User: The target is a cupin domain-containing protein from Gemmatimonadota.

Target sequence: MKVMDVSAAAAAAVSANPTRPATAVVHDTPAVRLVVFRIEPGQQVAPHTNPGTVLLTVLSGRGTISGDGETHEVGEGSLVAYSRGELHAMRAGAEPFCLLATIIHPA

Starting antibody Fv: VH: EVQLVQSGAEVKKPGASVKVSCKASGFIIADHRIHWVRQRPGQGLEWIGWIHASLGKTMFDPKFQGKARITVDASISTAYLELSRLRSDDTAVYYCSRLQLLYWGQGTLVTVSS VL: AVVMTQTPLSLPVTLGQPASISCKSSQSFVPKFGAYYLNWFQQRPGQSPKRLIYLASKRDSGVPDRFSGSGSGTDFTLKISRVEAEDLGVYYCWQSQQSPSTFGQGTKLEIK

Modelled complex:
Amino acid sequence: MKVMDVSAAAAAAVSANPTRPATAVVHDTPAVRLVVFRIEPGQQVAPHTNPGTVLLTVLSGRGTISGDGETHEVGEGSLVAYSRGELHAMRAGAEPFCLLATIIHPA
Amino acid sequence: EVQLVQSGAEVKKPGASVKVSCKASGFIIADHRIHWVRQRPGQGLEWIGWIHASLGKTMFDPKFQGKARITVDASISTAYLELSRLRSDDTAVYYCSRLQLLYWGQGTLVTVSS
Amino acid sequence: AVVMTQTPLSLPVTLGQPASISCKSSQSFVPKFGAYYLNWFQQRPGQSPKRLIYLASKRDSGVPDRFSGSGSGTDFTLKISRVEAEDLGVYYCWQSQQSPSTFGQGTKLEIK
Repeated sequence: MKVMDVSAAAAAAVSANPTRPATAVVHDTPAVRLVVFRIEPGQQVAPHTNPGTVLLTVLSGRGTISGDGETHEVGEGSLVAYSRGELHAMRAGAEPFCLLATIIHPA
Repeated sequence: EVQLVQSGAEVKKPGASVKVSCKASGFIIADHRIHWVRQRPGQGLEWIGWIHASLGKTMFDPKFQGKARITVDASISTAYLELSRLRSDDTAVYYCSRLQLLYWGQGTLVTVSS
Repeated sequence: AVVMTQTPLSLPVTLGQPASISCKSSQSFVPKFGAYYLNWFQQRPGQSPKRLIYLASKRDSGVPDRFSGSGSGTDFTLKISRVEAEDLGVYYCWQSQQSPSTFGQGTKLEIK
């Protein structure tokens, strides 16, 4: 059993580039990969795809999440479920936007 | 393995209606935009519209507004395109598609002739 | 509606040579999340269209690296670095940036 404080991990995450969101891999197995994001105001995650199933859980803050042409404003406690190959994009609002990405790998 | 399997070819007279089906497997059809595209003989691709059944949203190219109707029956994982008041220039192959047109059905030929 | 104009409409090529297809929009696109929702499709005779490029420049899985897309604003380009026999067919651009989504008229790639 592994216990993780994902909010603390998002707060401590570092970015490879100050213009890009901070990220950290918090769990990585052959079945599932968990990544935390901290997206600052003015930052975004550009549209991209994943071959697996992606779930985005909002840990704190508010922002915009997009998939396959639909956009939604979301906040703490929101869950967005993507299908495999669906475009993902995320943008912070006025405050830091922290997400947990759960990536279920294809079988 | 995402699949979109369409109903078979149709022959219709002018003034009739047609309903083309698109059965989905490998995903929940209601949670996605399902697009319809047509191709008239020897011509290019024309985008008709989409439905997102879970969000209760549709969109059409204005030239198909009132001509085309798009619906989903989630219980049988099937999308439909219904065309009314058919004319000979509605003769075309009709495709369903998803994920920014990444996945395509095999196409359904609708022939409208007197 | 946004009109997508492809040039040329017919492109005769010699195998092994490069090919370039232009797609111009009637309105300038403003990037969404820093990207352009502009796609390229290949259609061989008797087949459903196949997507090659999405987000103006990204190749779909299984698409050979001789295909590349680029562009911004109003001007988008599909390039084939060396044309092979399997590349012959009709190519379409499609924008999903603004409603209604629209295709270009197509470019037929054929042997000289």

Model: All structures and binding effects described here come from structure prediction, not laboratory measurement.

User: With each chain numbered sequentially, light Phe33 in CDR-L1 rests against target Pro47, Ser66, Ala89, Met90 and Arg91, and its backbone hydrogen-bonds to target Gln44. What does light F33V do?

Model: Computed binding goes down sharply. The mutant has no reliable pose, so its contacts are unknown. Valine is probably too small to cover the broad patch under the ring.

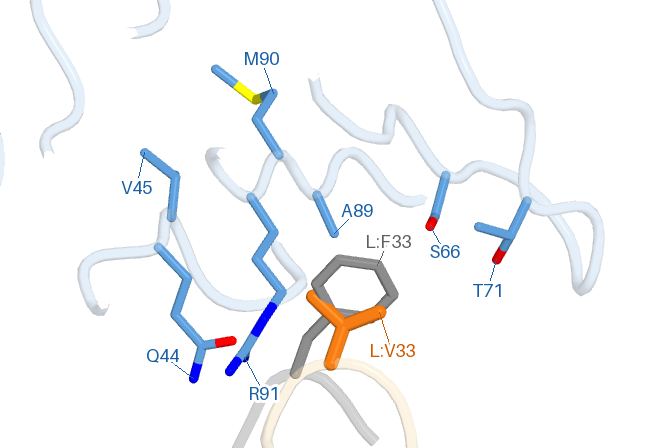
Light F33V, with the old side chain gray, the new one orange, and target residues including Gln44, Met90 and Arg91 blue. Throughout, dashed lines are the polar contacts of just the one model drawn; the text goes by what most predictions agree on, which may be fewer bonds.

User: Light Leu55 in CDR-L2 touches target Pro47 and Leu87. How does light L55Y fare?

Model: It is strongly disfavored by the calculation, which cannot place the mutant with confidence. A bulky ring with a polar tip may fit poorly against these two nonpolar residues.

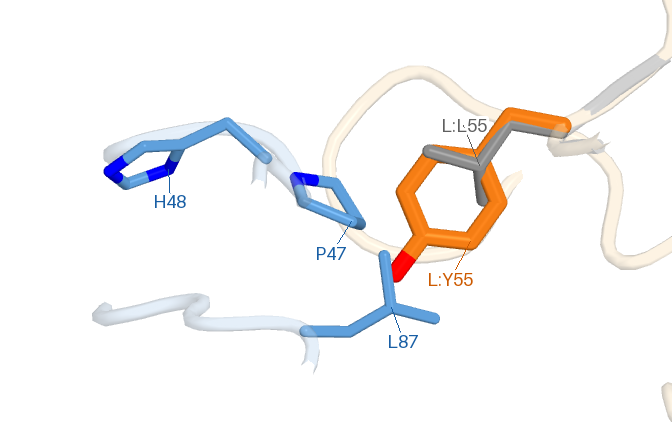
Light L55Y, overlaid on the parent's pose, near target Pro47, His48 and Leu87.

User: Light Tyr37 in CDR-L1 also lies against target Pro47 and Leu87. What about light Y37E?

Model: This mutation is predicted to impair binding severely. Glutamate makes no lasting contact with the target, likely because a charged group prefers water to the nonpolar surface that tyrosine covers.

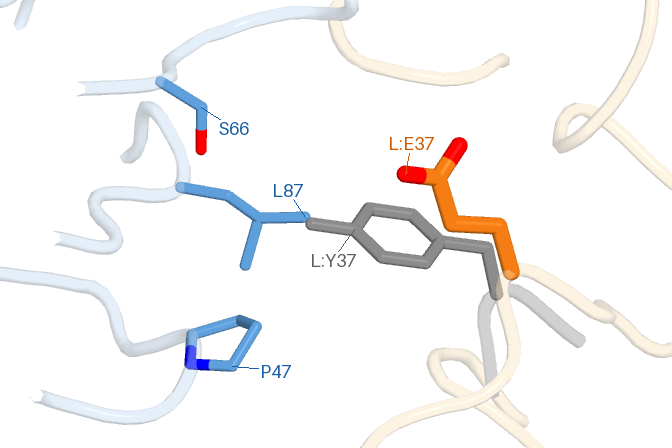
Light Y37E beside target Pro47, Ser66 and Leu87.

User: In CDR-H3, heavy Gln100 contacts target Leu87. What happens with heavy Q100L?

Model: Computed binding goes up, and this mutant becomes the parent. Heavy Leu100 sits against target Asp68 instead, while light Phe33 loses its backbone hydrogen bond to target Gln44. Leucine may be easier to bury than a polar amide, though the contacts alone do not explain the gain.

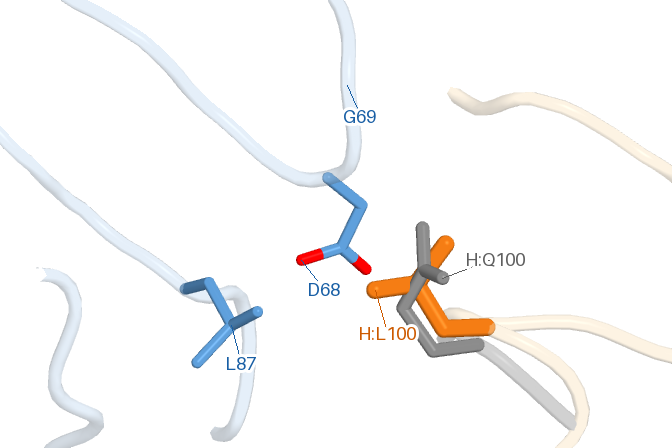
Heavy Q100L with target Asp68, Gly69 and Leu87.

User: Heavy His32 in CDR-H1 hydrogen-bonds to target Ser83. How does heavy H32S compare with the parent?

Model: It is predicted to improve binding, so the parent now carries it alongside heavy Q100L. The new serine has no persistent target contact, but the backbone of neighboring heavy Asp31 gains a hydrogen bond to target Ser83. A smaller side chain perhaps lets the loop settle into that arrangement.

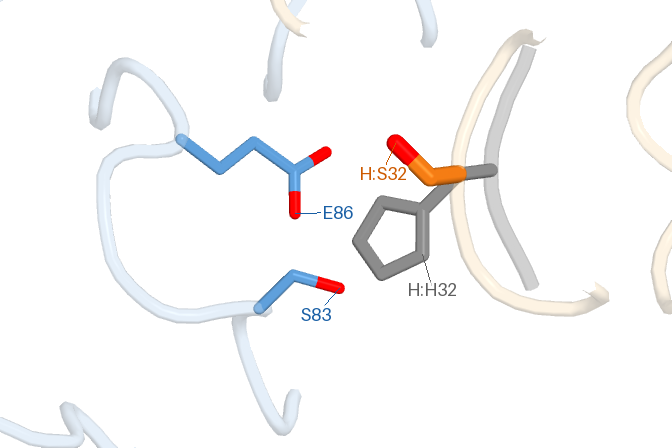
Heavy H32S near target Ser83 and Glu86.

User: Heavy Arg33 in CDR-H1 hydrogen-bonds to the backbone of target Asp68 and Gly69, leans on Gly69 and Glu70, and forms a salt bridge with Glu70. What does heavy R33N do?

Model: The calculation disfavors it. Asparagine keeps only the bond to target Asp68. Heavy His52 gains a hydrogen bond to target Glu70, but heavy Lys57 loses its salt bridge there. Losing two charge pairs probably outweighs the new bond.

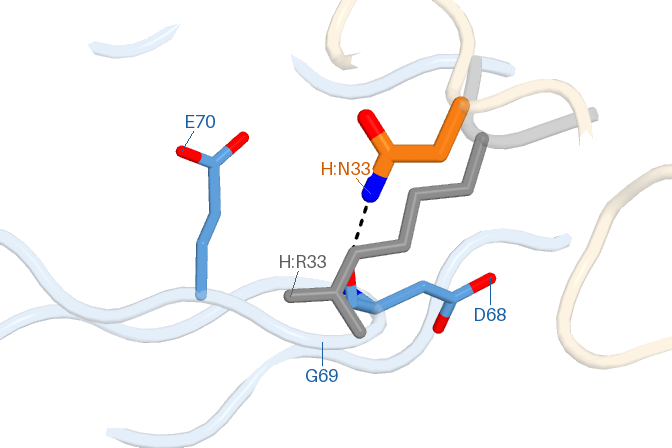
Heavy R33N facing target Asp68, Gly69 and Glu70.

User: Light Gly34 in CDR-L1 only grazes target Gln44. And light G34E?

Model: Computed binding goes down. Glutamate makes fuller contact with target Gln44, which does not account for the drop. The loop may depend on glycine's backbone freedom.

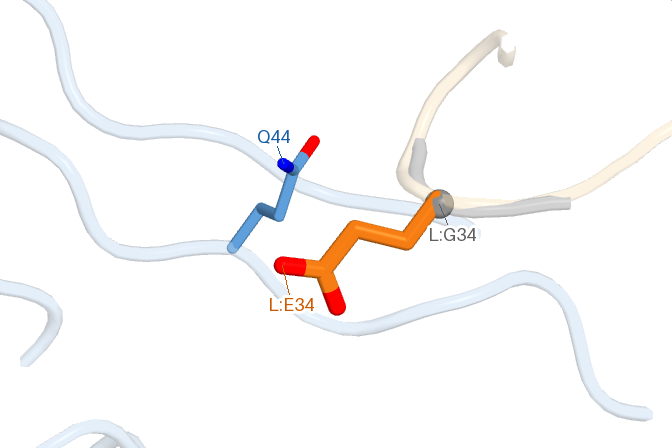
Light G34E next to target Gln44.

User: What about light L55M, replacing the leucine that meets target Pro47 and Leu87?

Model: It is predicted to impair binding. Methionine reaches both of the same residues, so the difference may lie in shape: branched leucine could fit more snugly and give up less flexibility on binding.

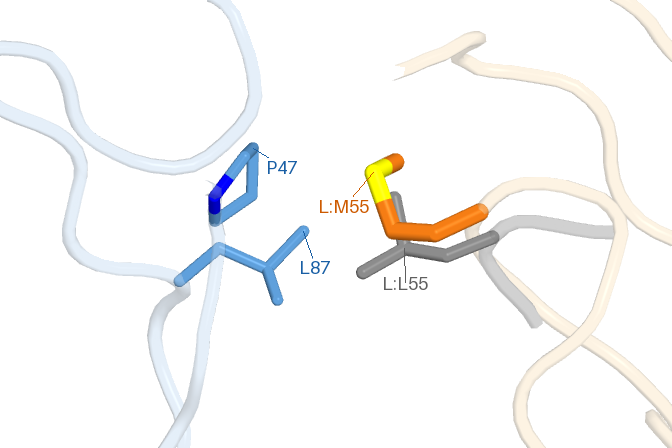
Light L55M with target Pro47 and Leu87.

User: Heavy Leu99 in CDR-H3 lies over target Gly85 and Glu86. How does heavy L99D fare?

Model: Computed binding falls steeply, and no trustworthy pose emerges. Aspartate plausibly removes nonpolar packing while bringing a negative charge close to target Glu86.

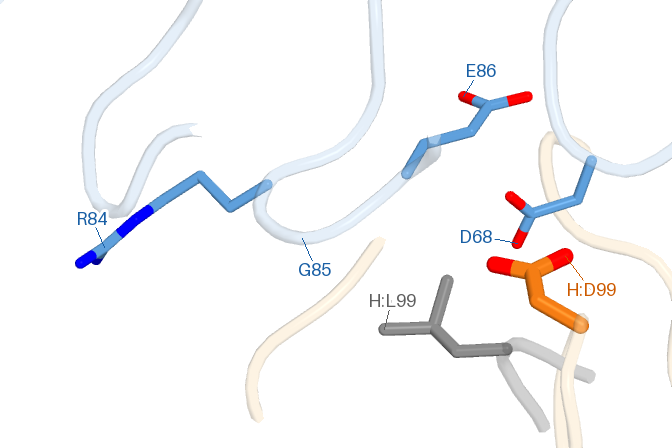
Heavy L99D, overlaid on the parent's pose, near target Asp68, Arg84, Gly85 and Glu86.

User: In the current parent, light Phe33 covers target Pro47, Thr64, Ser66, Ala89, Met90 and Arg91. What does light F33D do?

Model: The calculation strongly disfavors this mutant. Aspartate still touches target Pro47 and forms a salt bridge with Arg91, but leaves the rest of the patch. Together with the valine result, this suggests that broad coverage matters more here than a charge pair.

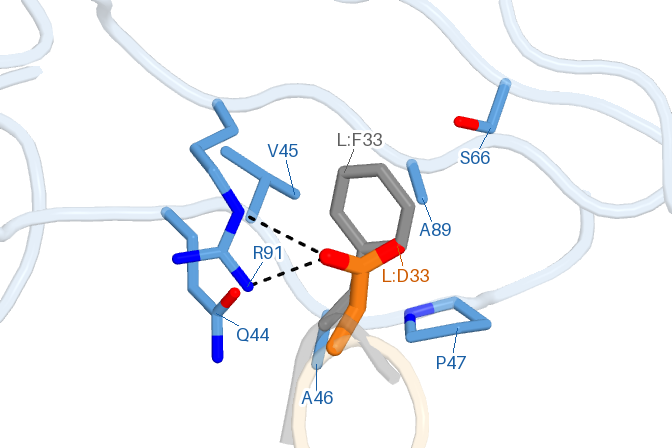
Light F33D among target residues including Pro47, Ser66, Ala89 and Arg91.

User: Heavy His52 in CDR-H2 just brushes target Glu70. What happens with heavy H52K?

Model: Computed binding goes down. Lysine packs against target Glu70 and forms a salt bridge with it, but heavy Arg33 and Lys57 both lose theirs. The bond from heavy Asp31 to target Ser83 also disappears. The added positive charge seems to compete for a partner that is already engaged.

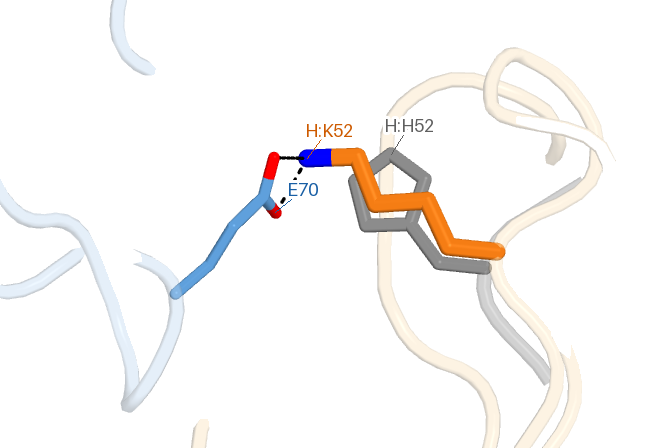
Heavy H52K beside target Glu70.

User: And heavy L99M, at the leucine touching target Gly85 and Glu86?

Model: Computed binding is essentially unchanged, and the parent keeps leucine. Methionine contacts only target Gly85, and heavy Asp31 loses its bond to target Ser83. Despite those losses, a nonpolar side chain of similar size appears adequate.

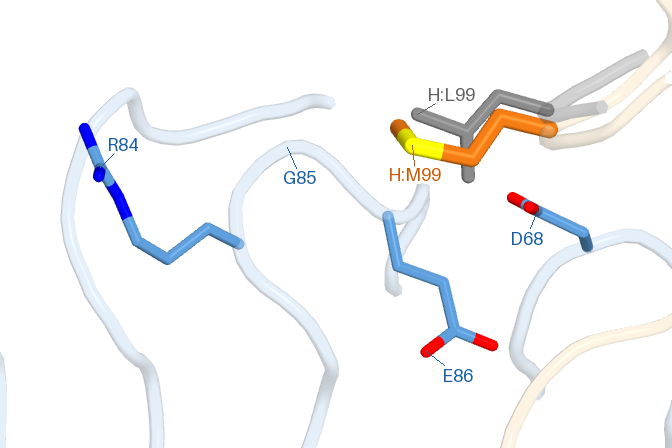
Heavy L99M with target Asp68, Arg84, Gly85 and Glu86.

User: Light Tyr37 still rests on target Pro47 and Leu87. What does light Y37E do in the parent carrying heavy Q100L and H32S?

Model: Again it is predicted to impair binding greatly. Glutamate finds no stable partner on the target, so the heavy-chain mutations apparently do not relieve the need for packing here.

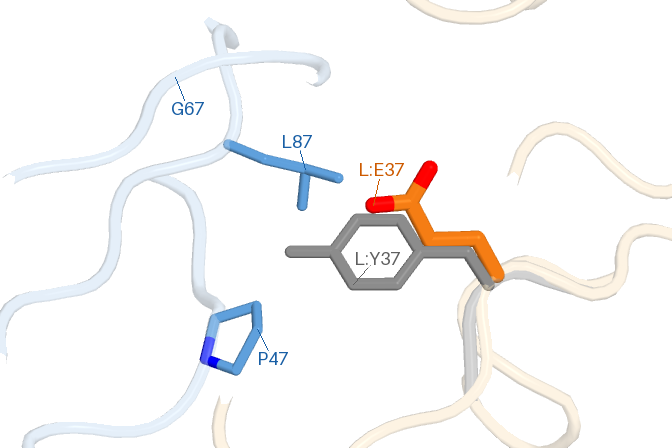
Light Y37E near target Pro47, Gly67 and Leu87.

User: Heavy Leu100 sits against target Asp68. How does heavy L100K compare?

Model: It is heavily disfavored by the calculation. Lysine touches target Asp68 and Leu87 without forming a salt bridge, and heavy Arg33 stops packing against target Glu70. Partly burying an unpaired charge may be the cost, consistent with leucine also outperforming polar glutamine.

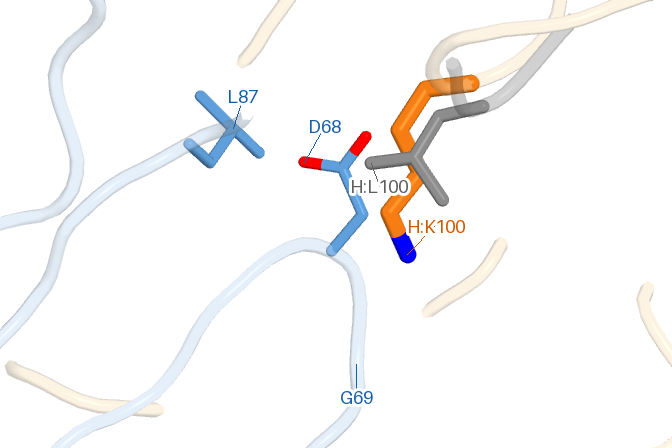
Heavy L100K with target Asp68, Gly69 and Leu87.

User: What about heavy L99Y, where leucine meets target Gly85 and Glu86?

Model: Computed binding goes far down. Tyrosine keeps both contacts, adds target Ser83 and hydrogen-bonds to the backbone of target Arg84, while heavy Asp31 loses its bond to target Ser83. The methionine mutant loses that bond without penalty, so strain from the larger ring is a likelier cause, though the contacts do not establish it.

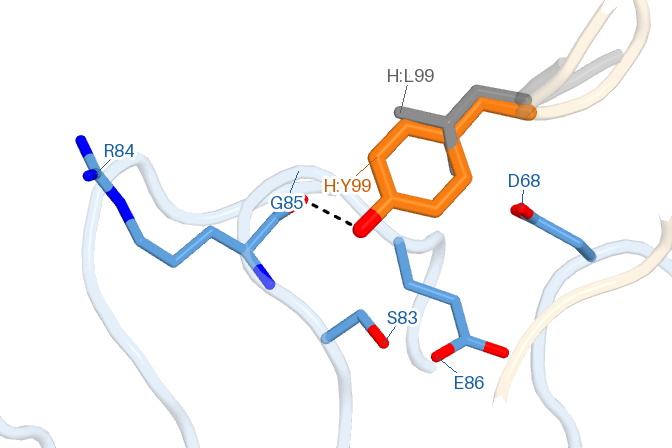
Heavy L99Y among target Asp68, Ser83, Arg84, Gly85 and Glu86.

User: How does light L55F fare, in place of the leucine against target Pro47 and Leu87?

Model: It is predicted to impair binding severely, and the mutant's placement is uncertain. Phenylalanine lacks tyrosine's hydroxyl yet also fares badly, which points to ring bulk as their shared problem.

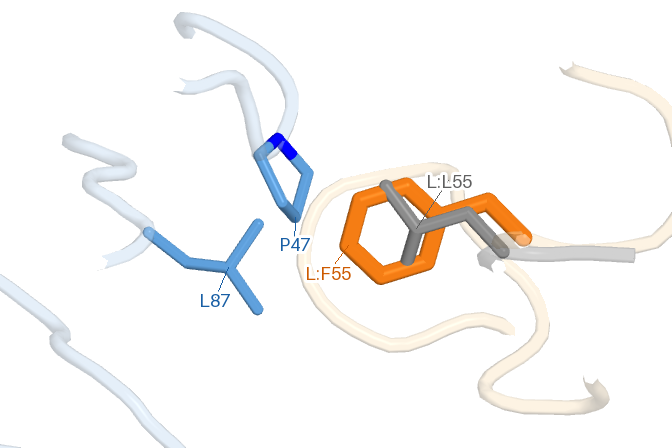
Light L55F, overlaid on the parent's pose, beside target Pro47 and Leu87.

User: Which design comes out best overall?

Model: It is the parent carrying heavy Q100L and H32S. Its computed binding is far better than that of the starting design, and its interface is predicted with confidence.

Final sequence: VH: EVQLVQSGAEVKKPGASVKVSCKASGFIIADSRIHWVRQRPGQGLEWIGWIHASLGKTMFDPKFQGKARITVDASISTAYLELSRLRSDDTAVYYCSRLLLLYWGQGTLVTVSS VL: AVVMTQTPLSLPVTLGQPASISCKSSQSFVPKFGAYYLNWFQQRPGQSPKRLIYLASKRDSGVPDRFSGSGSGTDFTLKISRVEAEDLGVYYCWQSQQSPSTFGQGTKLEIK

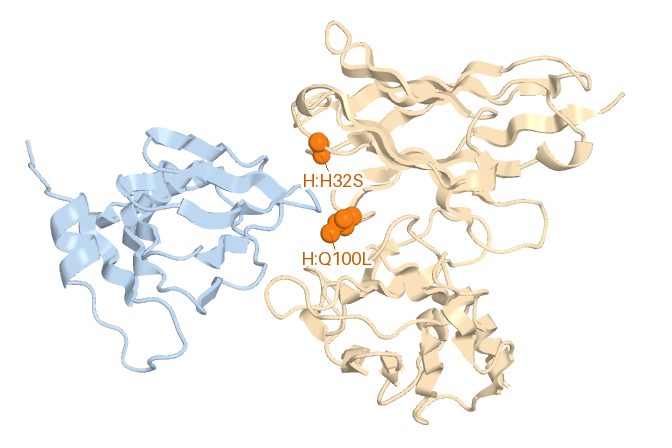
The whole final complex, with the target pale blue, the binder pale orange, and the side chains changed by heavy H32S and Q100L as orange spheres.

User: What does this target want from a binder?

Model: On the light chain, the predictions favor well-fitted nonpolar cover around target Pro47 and Leu87. That means a broad ring at light Phe33, reaching across to target Ala89, Met90 and Arg91, tyrosine at light 37, and compact leucine at light 55. Glycine is preferred over glutamate at light 34.

On the heavy chain, they favor positive Arg33 and Lys57 paired with target Glu70, with the arginine also holding the backbone of target Asp68 and Gly69. Heavy 99 suits a medium nonpolar side chain, either leucine or methionine, and heavy 100 suits leucine. A small serine is favored at heavy 32, with the heavy Asp31 backbone bonding to target Ser83.

The predictions argue against shrinking light 33 or heavy 33, placing rings at light 55 or heavy 99, and putting aspartate at light 33 or heavy 99, glutamate at light 37, or lysine at heavy 52 or 100. A new salt bridge or hydrogen bond need not raise computed binding when it displaces interactions already in place.